A proline in one of the target's helices sat amid serines, threonines and basic side chains at the site examined here. The target was a bacterial HTH cro/C1-type domain-containing protein, and the binder was an antibody Fv.

Target sequence: MGFTYSKLWKKLIDEGMSKTDLREKIKISPSTLAKMSKNQYVSMEILEKICIEFNCDISEILEFKNNENI

Starting design: VH: QVQLVQSGAEVKKPGSSVKVSCKASGYTFTKYDIHWVRQAPGQGLEWMGEIYTRNGYTDYNQRFKGRVTITADESTSTAYMELSSLRSEDTAVYYCARVDAGETYALDIWGQGTLVTVSS VL: DIVMTQTPLSLSVTPGQPASISCRSSQSLLSFDGNTDLHWYLQKPGQSPQLLIYEISNRFSGVPDRFSGSGSGTDFTLKISRVEAEDVGVYYCMQMAEYPFTFGQGTKLEIK

Predicted structure:
Amino acid sequence: MGFTYSKLWKKLIDEGMSKTDLREKIKISPSTLAKMSKNQYVSMEILEKICIEFNCDISEILEFKNNENI
Amino acid sequence: QVQLVQSGAEVKKPGSSVKVSCKASGYTFTKYDIHWVRQAPGQGLEWMGEIYTRNGYTDYNQRFKGRVTITADESTSTAYMELSSLRSEDTAVYYCARVDAGETYALDIWGQGTLVTVSS
Amino acid sequence: DIVMTQTPLSLSVTPGQPASISCRSSQSLLSFDGNTDLHWYLQKPGQSPQLLIYEISNRFSGVPDRFSGSGSGTDFTLKISRVEAEDVGVYYCMQMAEYPFTFGQGTKLEIK
Repeated sequence: MGFTYSKLWKKLIDEGMSKTDLREKIKISPSTLAKMSKNQYVSMEILEKICIEFNCDISEILEFKNNENI
Repeated sequence: QVQLVQSGAEVKKPGSSVKVSCKASGYTFTKYDIHWVRQAPGQGLEWMGEIYTRNGYTDYNQRFKGRVTITADESTSTAYMELSSLRSEDTAVYYCARVDAGETYALDIWGQGTLVTVSS
Repeated sequence: DIVMTQTPLSLSVTPGQPASISCRSSQSLLSFDGNTDLHWYLQKPGQSPQLLIYEISNRFSGVPDRFSGSGSGTDFTLKISRVEAEDVGVYYCMQMAEYPFTFGQGTKLEIK
């Protein structure tokens, strides 16, 4: 149960972007990106920056999964 | 006991490929990412690349220019590094190591190393 | 690429005496999200590297308290308050702040 960034990863795939492209676009550290890959918490500031750089709503990045397969 | 056990030493000819395995035990494989580091004889350490074990994403040191491919098999808790178009300067000990994405973002547990010798 | 420069490259120390190893990065390792992923490793003769210090100053599990790390920005230091025979090997600093990750050249510690 908890937040997942699966929509972000799918968005990268759909847009032909690598994780390196993501890091360069949003200017976050490798350690923060590794946290996101494990569905760990990051600050709201990081999430806001992603939305700004991708010109999208948080609903395209973040999803809450209730006791599902995470 | 948490450990990474690598495949045995290899002797290869120039132009061929080598694939080194790294089997994880004692922990949940997908909670840690796997990195590869090599060390030429008498030399320092060189980072080659990594794989995110949960989603398969990789990042490579551009020094290797597409000659390195890192993969992982969750069902066997094993990561692999393949280096192609081998040259004599690729003679080195190749290490795998894991990284805790959370608290200790560092190479905390290392495999025993795999010597790859490239000679004619 | 961030270049990591260690000094000295070789160190000969009498048992019980302190030792200090410097590591300098070609650019700041402080990331915008607050991390400074600068780590220290020891490679004992014939062994794989082992983690000593992570994120500048945190001792890894099982590492004796005679090892300490400090620094910020581009300048970092590993100190051993009392060198023991088991401390022999090559010490490396490593940055994980920017791809590709890079190591210093290593500092060989020997007992005199």

All structures and outcomes below were predicted by computation, and none was tested experimentally. Numbering is sequential along each chain and follows no antibody scheme. Binder residues carry the prefix VH or VL, and unprefixed residues belong to the target. Each trial made two swaps in the template, meaning the best design so far, which was initially the starting design.

## Trial 1

With VH D59→Q and VL F101→Y, affinity was predicted to fall sharply. In the template, VH D59 in CDR-H2 formed salt bridges with target K19 and R23 and hydrogen-bonded to T20, while VL F101 in CDR-L3 rested on P30. The variant could not be placed reliably, so lost charge pairing and an added hydroxyl near the proline were only possible causes.

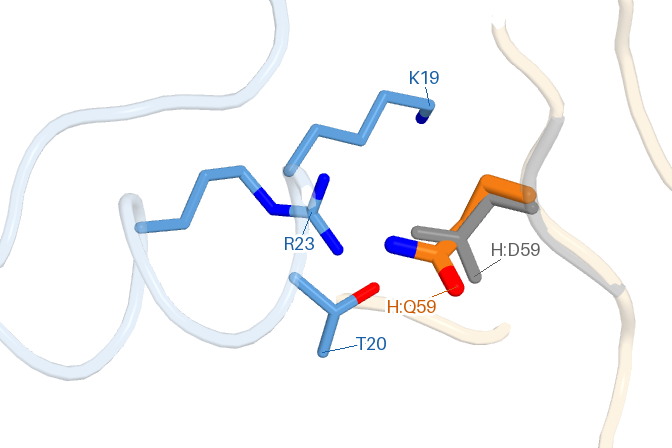
VH D59→Q laid onto the template's pose near target K19, T20 and R23, with the old side chain gray, the new one orange and target residues blue. Each close-up shows one of several predicted models, with close polar atoms joined by dashes; the description keeps to bonds found in a majority of the models.

## Trial 2

Carrying VH E50→R and VL E98→R, the binder was severely impaired in predicted binding. VH E50 had paired with target K19, and VL E98 had grazed P30. No dependable pose emerged, but two acid-to-base reversals plausibly clashed with this positively charged surface.

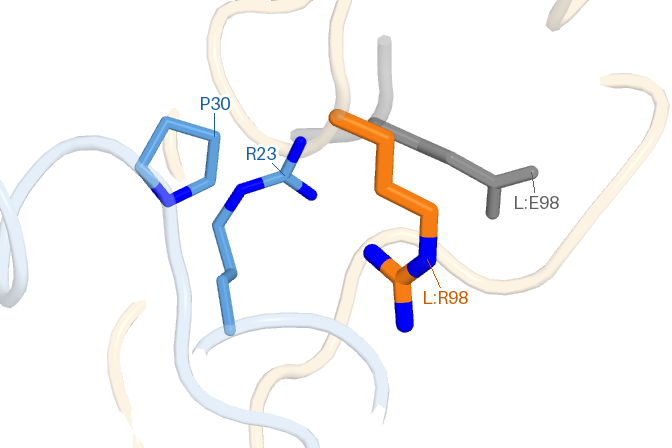
VL E98→R beside target R23 and P30.

## Trial 3

The computed affinity of the variant with VH A101→D and VH Y105→T decreased greatly. In CDR-H3, the alanine had lain against target A34 and the tyrosine across P30 and S31. The new arrangement was uncertain; a charge at a nonpolar contact and the missing ring could each have contributed.

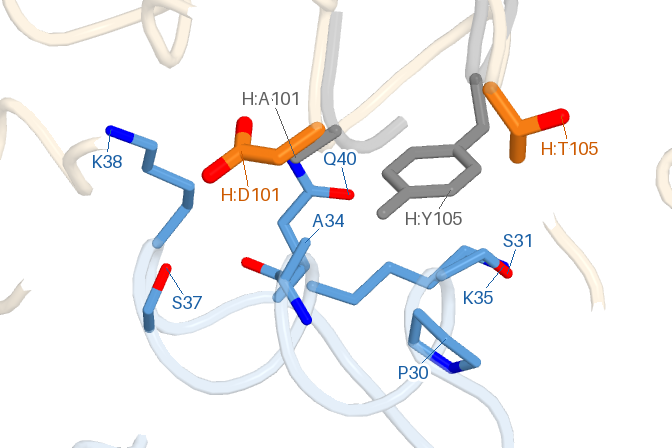
VH A101→D and VH Y105→T laid onto the template's pose near target P30, S31 and A34.

## Trial 4

With VH R54→Q and VH A101→W, affinity was expected to drop steeply. VH R54 had leaned on target K38. Tryptophan may have been too bulky for the alanine's place against A34, although there was no trustworthy pose to confirm this.

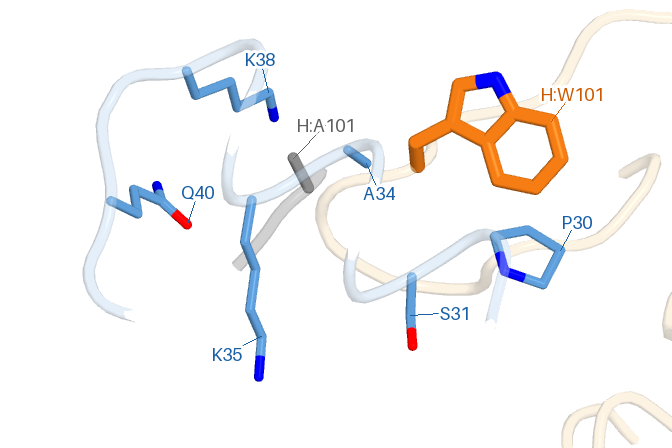
VH A101→W near target A34, K35 and K38.

## Trial 5

Bearing VH T30→R and VL F101→L, the binder was predicted to bind less well than the template. VH T30 in CDR-H1 had made a backbone hydrogen bond to target K38. The variant's position was unresolved, but arginine may have repelled that lysine, or leucine may have covered P30 less well than a flat ring.

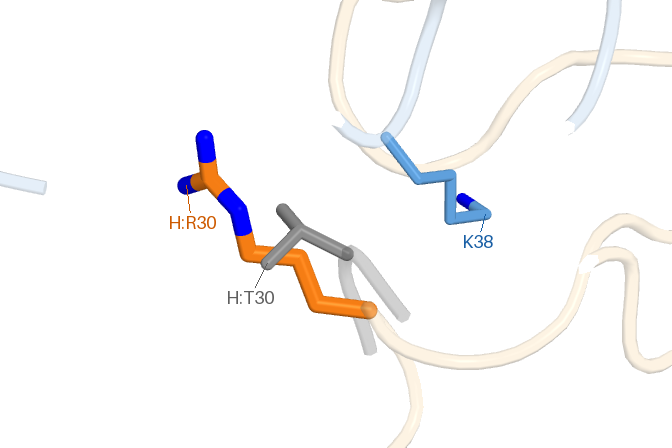
VH T30→R beside target K38.

## Trial 6

The modelled affinity of the variant with VH T30→V and VL Y99→H was roughly maintained, and the template was kept. Valine preserved the bond to target K38, as a backbone interaction would allow. Histidine still met P30 but gave up the tyrosine's hydrogen bond to K19 and its contact with R23. Elsewhere, VH Y52 left S37, while new packing of VH Y105 on A34 and VL F32 on E45 perhaps offset the losses.

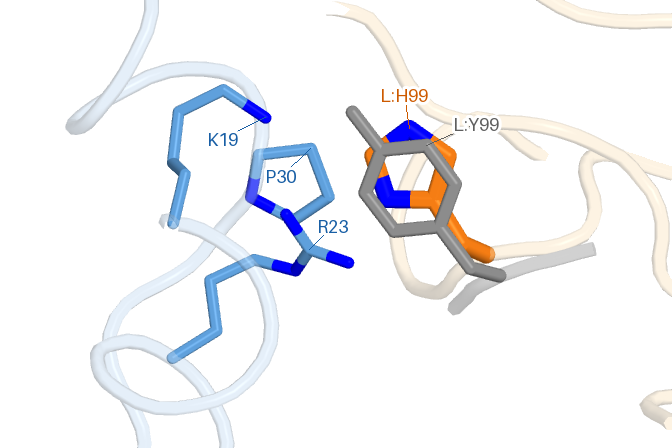
VL Y99→H with target K19, R23 and P30.

## Trial 7

With VH T30→Y and VH Y105→R, a large decrease in affinity was predicted. The first swap added bulk near target K38, and the second replaced the ring over P30 and S31 with a flexible cation. Without a reliable pose, repulsion from the basic site remained conjecture.

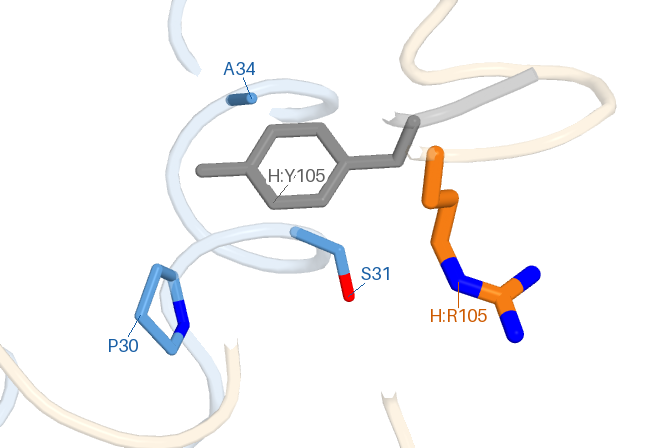
VH Y105→R near target P30, S31 and A34.

## Trial 8

Carrying VL D33→T and VL N35→L, the binder was modelled as binding far more weakly. Both CDR-L1 residues had hydrogen-bonded to target S29, with the aspartate also bonding to T32 and the asparagine to S31. The new contacts were undetermined, but a shorter-reaching threonine and a nonpolar leucine seemed ill suited to these hydroxyls.

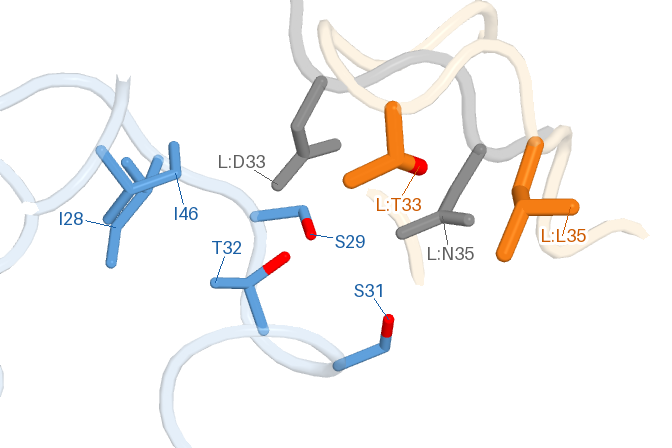
VL D33→T and VL N35→L laid onto the template's pose near target S29, S31 and T32.

## Trial 9

The predicted affinity of the variant with VH Y57→T and VH Y105→T fell markedly. The tyrosines had covered target K19 and the P30–S31 pair, respectively. Threonine probably could not span either surface, though the complex was not modelled with confidence.

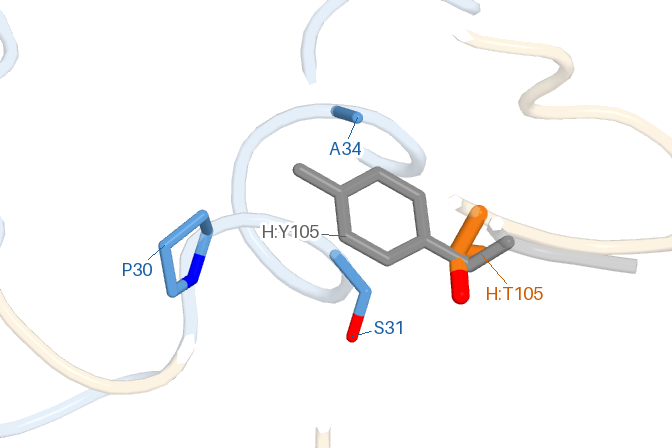
VH Y105→T near target P30, S31 and A34.

## Trial 10

With VH R54→V and VH Y105→Q, affinity was expected to decrease. Valine shortened the side chain that had lain along target K38, and glutamine removed the aromatic face from P30. Reduced packing was a reasonable inference, but no settled pose supported it.

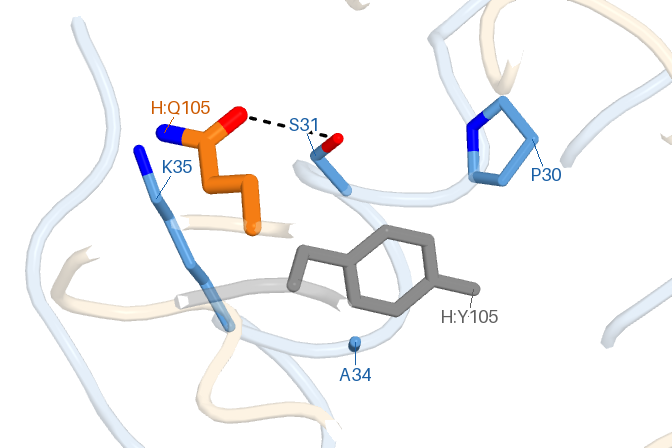
VH Y105→Q near target P30, S31, A34 and K35.

## Trial 11

Carrying VH R54→N and VL E98→D, the binder was improved in predicted binding and became the template. Where arginine had only rested against target K38, asparagine also hydrogen-bonded to it and to the S37 backbone. VH N55 gained a bond to S37, while VH T30 and VH T53 lost theirs to K38. VL D98, like the glutamate, merely brushed P30. A neutral bonding partner probably suited the lysine better than another cation, although neither swap was tested alone.

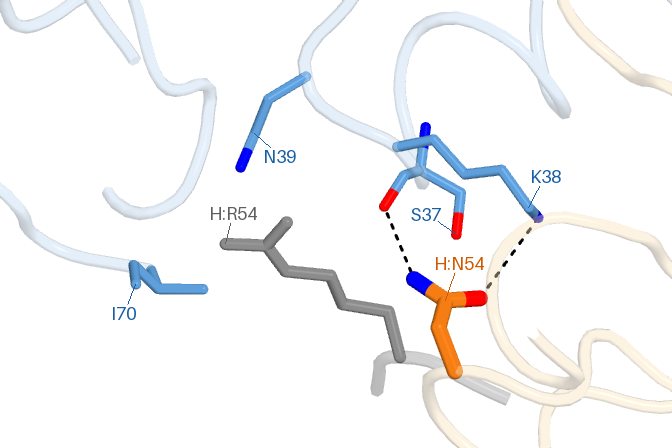
VH R54→N with target S37, K38 and N39.

## Trial 12

The computed affinity of the variant with VL N35→D and VL Y99→R decreased. Aspartate kept the hydrogen bond to target S31. Arginine lost the tyrosine's contact with P30 and brought its positive charge close to R23, which seemed the likelier liability.

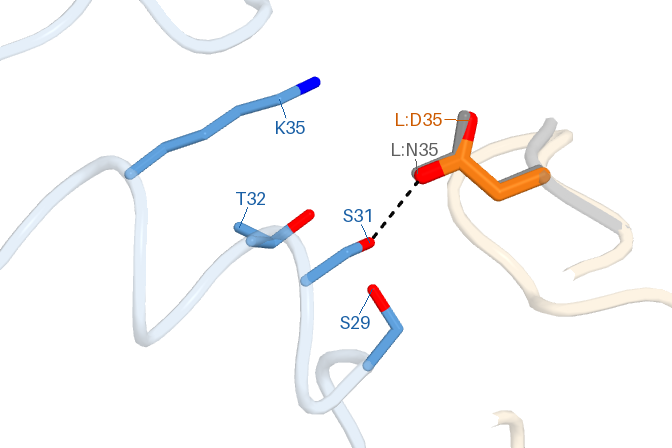
VL N35→D among target S29, S31, T32 and K35.

## Trial 13

With VH D33→Q and VH N54→E, affinity was predicted to decline. Glutamine forfeited the salt bridge to target K38 and scarcely reached A34. Glutamate formed its own bridge to K38 and bonded to S37, and VH T30 regained its backbone bond. Relocating the acid apparently did not make up for the earlier arrangement.

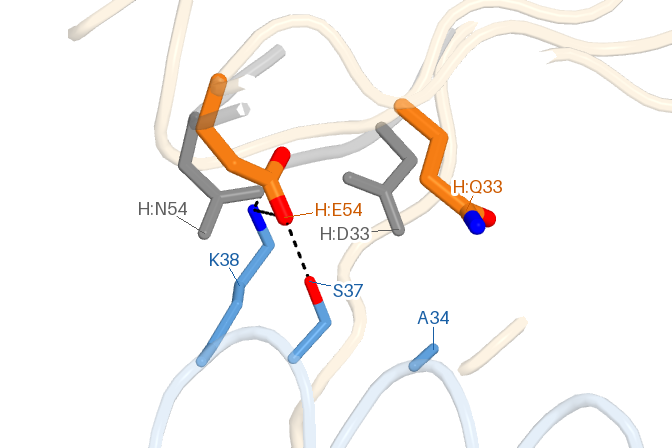
VH N54→E and VH D33→Q with target A34, S37 and K38.

## Trial 14

Bearing VH D33→E and VH Y105→F, the binder was greatly impaired in modelled binding. The longer acid lost the salt bridge to target K38, suggesting that geometry mattered as well as charge. Phenylalanine still covered P30 and S31 and added A34, while VH Y52 lost its packing on A34 and VH N55 its bond to S37. A cost from the missing tyrosine hydroxyl could not be excluded.

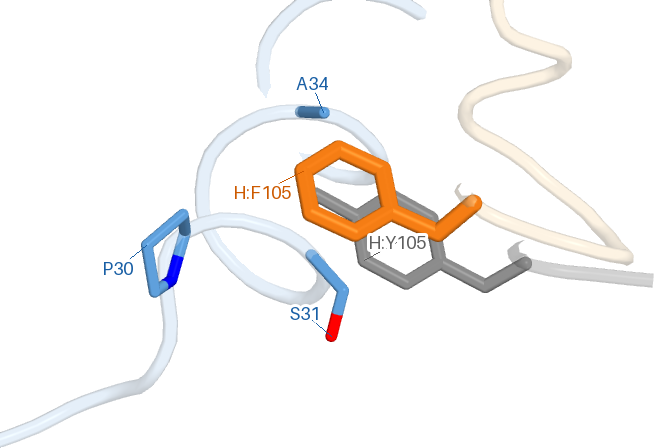
VH Y105→F with target P30, S31 and A34.

## Trial 15

The predicted affinity of the variant with VH N55→D and VL F32→L increased, and both swaps entered the template. Aspartate exchanged a hydrogen bond to target S37 for a salt bridge with K19. Leucine lay against K27, whereas phenylalanine had contacted I46 and K49. The gain may have reflected the new charge pair, the repacking or both.

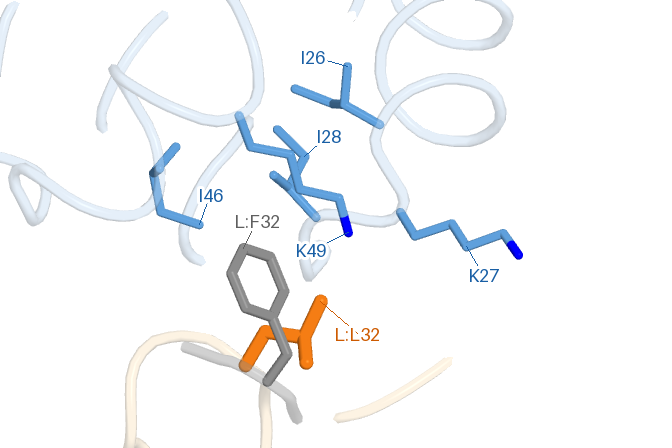
VL F32→L with target K27, I46 and K49.

## Trial 16

With VH Y32→G and VH Y57→G, affinity was expected to fall. VH Y32 had only skimmed target K38, but VH Y57 had packed against K19 and L33 and hydrogen-bonded to T20. Neither glycine held a stable contact, and VH Y52 lost its bond to the A34 backbone. Bonds gained from VH T30 to K38 and VH D59 to T20 apparently did not compensate, and glycine may also have loosened the loops.

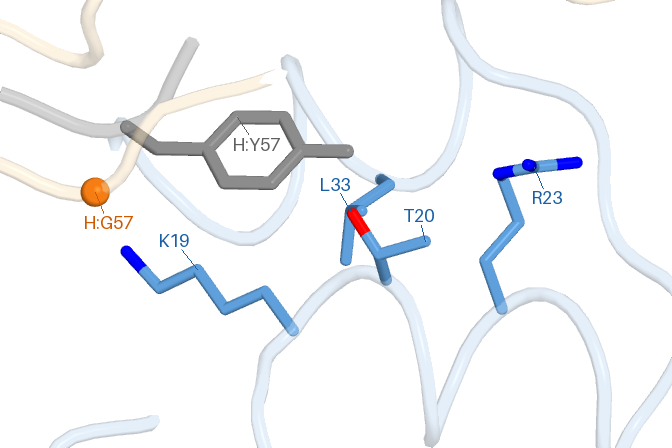
VH Y57→G with target K19, T20, R23 and L33.

## Final design and target preferences

The best design came from trial 15 and carried VH R54→N, VH N55→D, VL F32→L and VL E98→D. It was predicted to bind far better than the start, and its interface was modelled with moderate confidence.

Final sequence: VH: QVQLVQSGAEVKKPGSSVKVSCKASGYTFTKYDIHWVRQAPGQGLEWMGEIYTNDGYTDYNQRFKGRVTITADESTSTAYMELSSLRSEDTAVYYCARVDAGETYALDIWGQGTLVTVSS VL: DIVMTQTPLSLSVTPGQPASISCRSSQSLLSLDGNTDLHWYLQKPGQSPQLLIYEISNRFSGVPDRFSGSGSGTDFTLKISRVEAEDVGVYYCMQMADYPFTFGQGTKLEIK

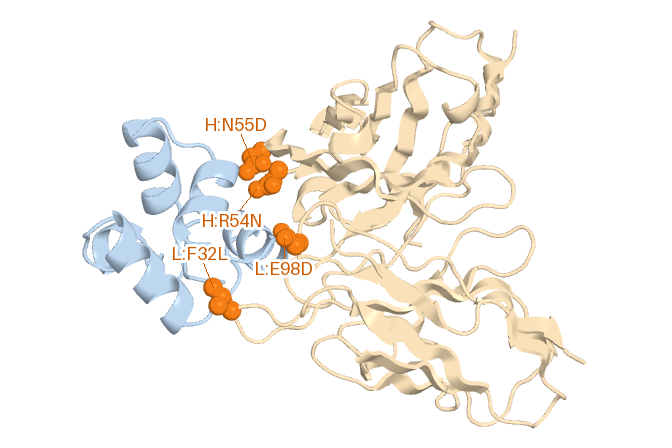
The final complex, with the target pale blue, the binder pale orange and side chains that differ from the start as orange spheres.

Because swaps came in pairs, preferences at single positions remained inferences. The predictions favored short acids facing the target's basic residues: VH D33 at K38, VH D55 at K19 and VH D59 at R23, with neutral VH N54 bonding to S37 and K38. They favored aromatic rings around P30, supplied by VH Y105, VL Y99 and VL F101, and along the neighboring helical surface, supplied by VH Y52 and VH Y57. Small VH A101 against A34, aliphatic VL L32 against K27, and hydrogen bonds from VL D33 to T32 and VL D37 to S31 completed the interface. The predictions disfavored variants that introduced arginine near this basic site, lengthened or neutralized VH D33, put bulk or charge at VH A101, stripped the polar contacts from CDR-L1, or replaced VH Y57 or VH Y105.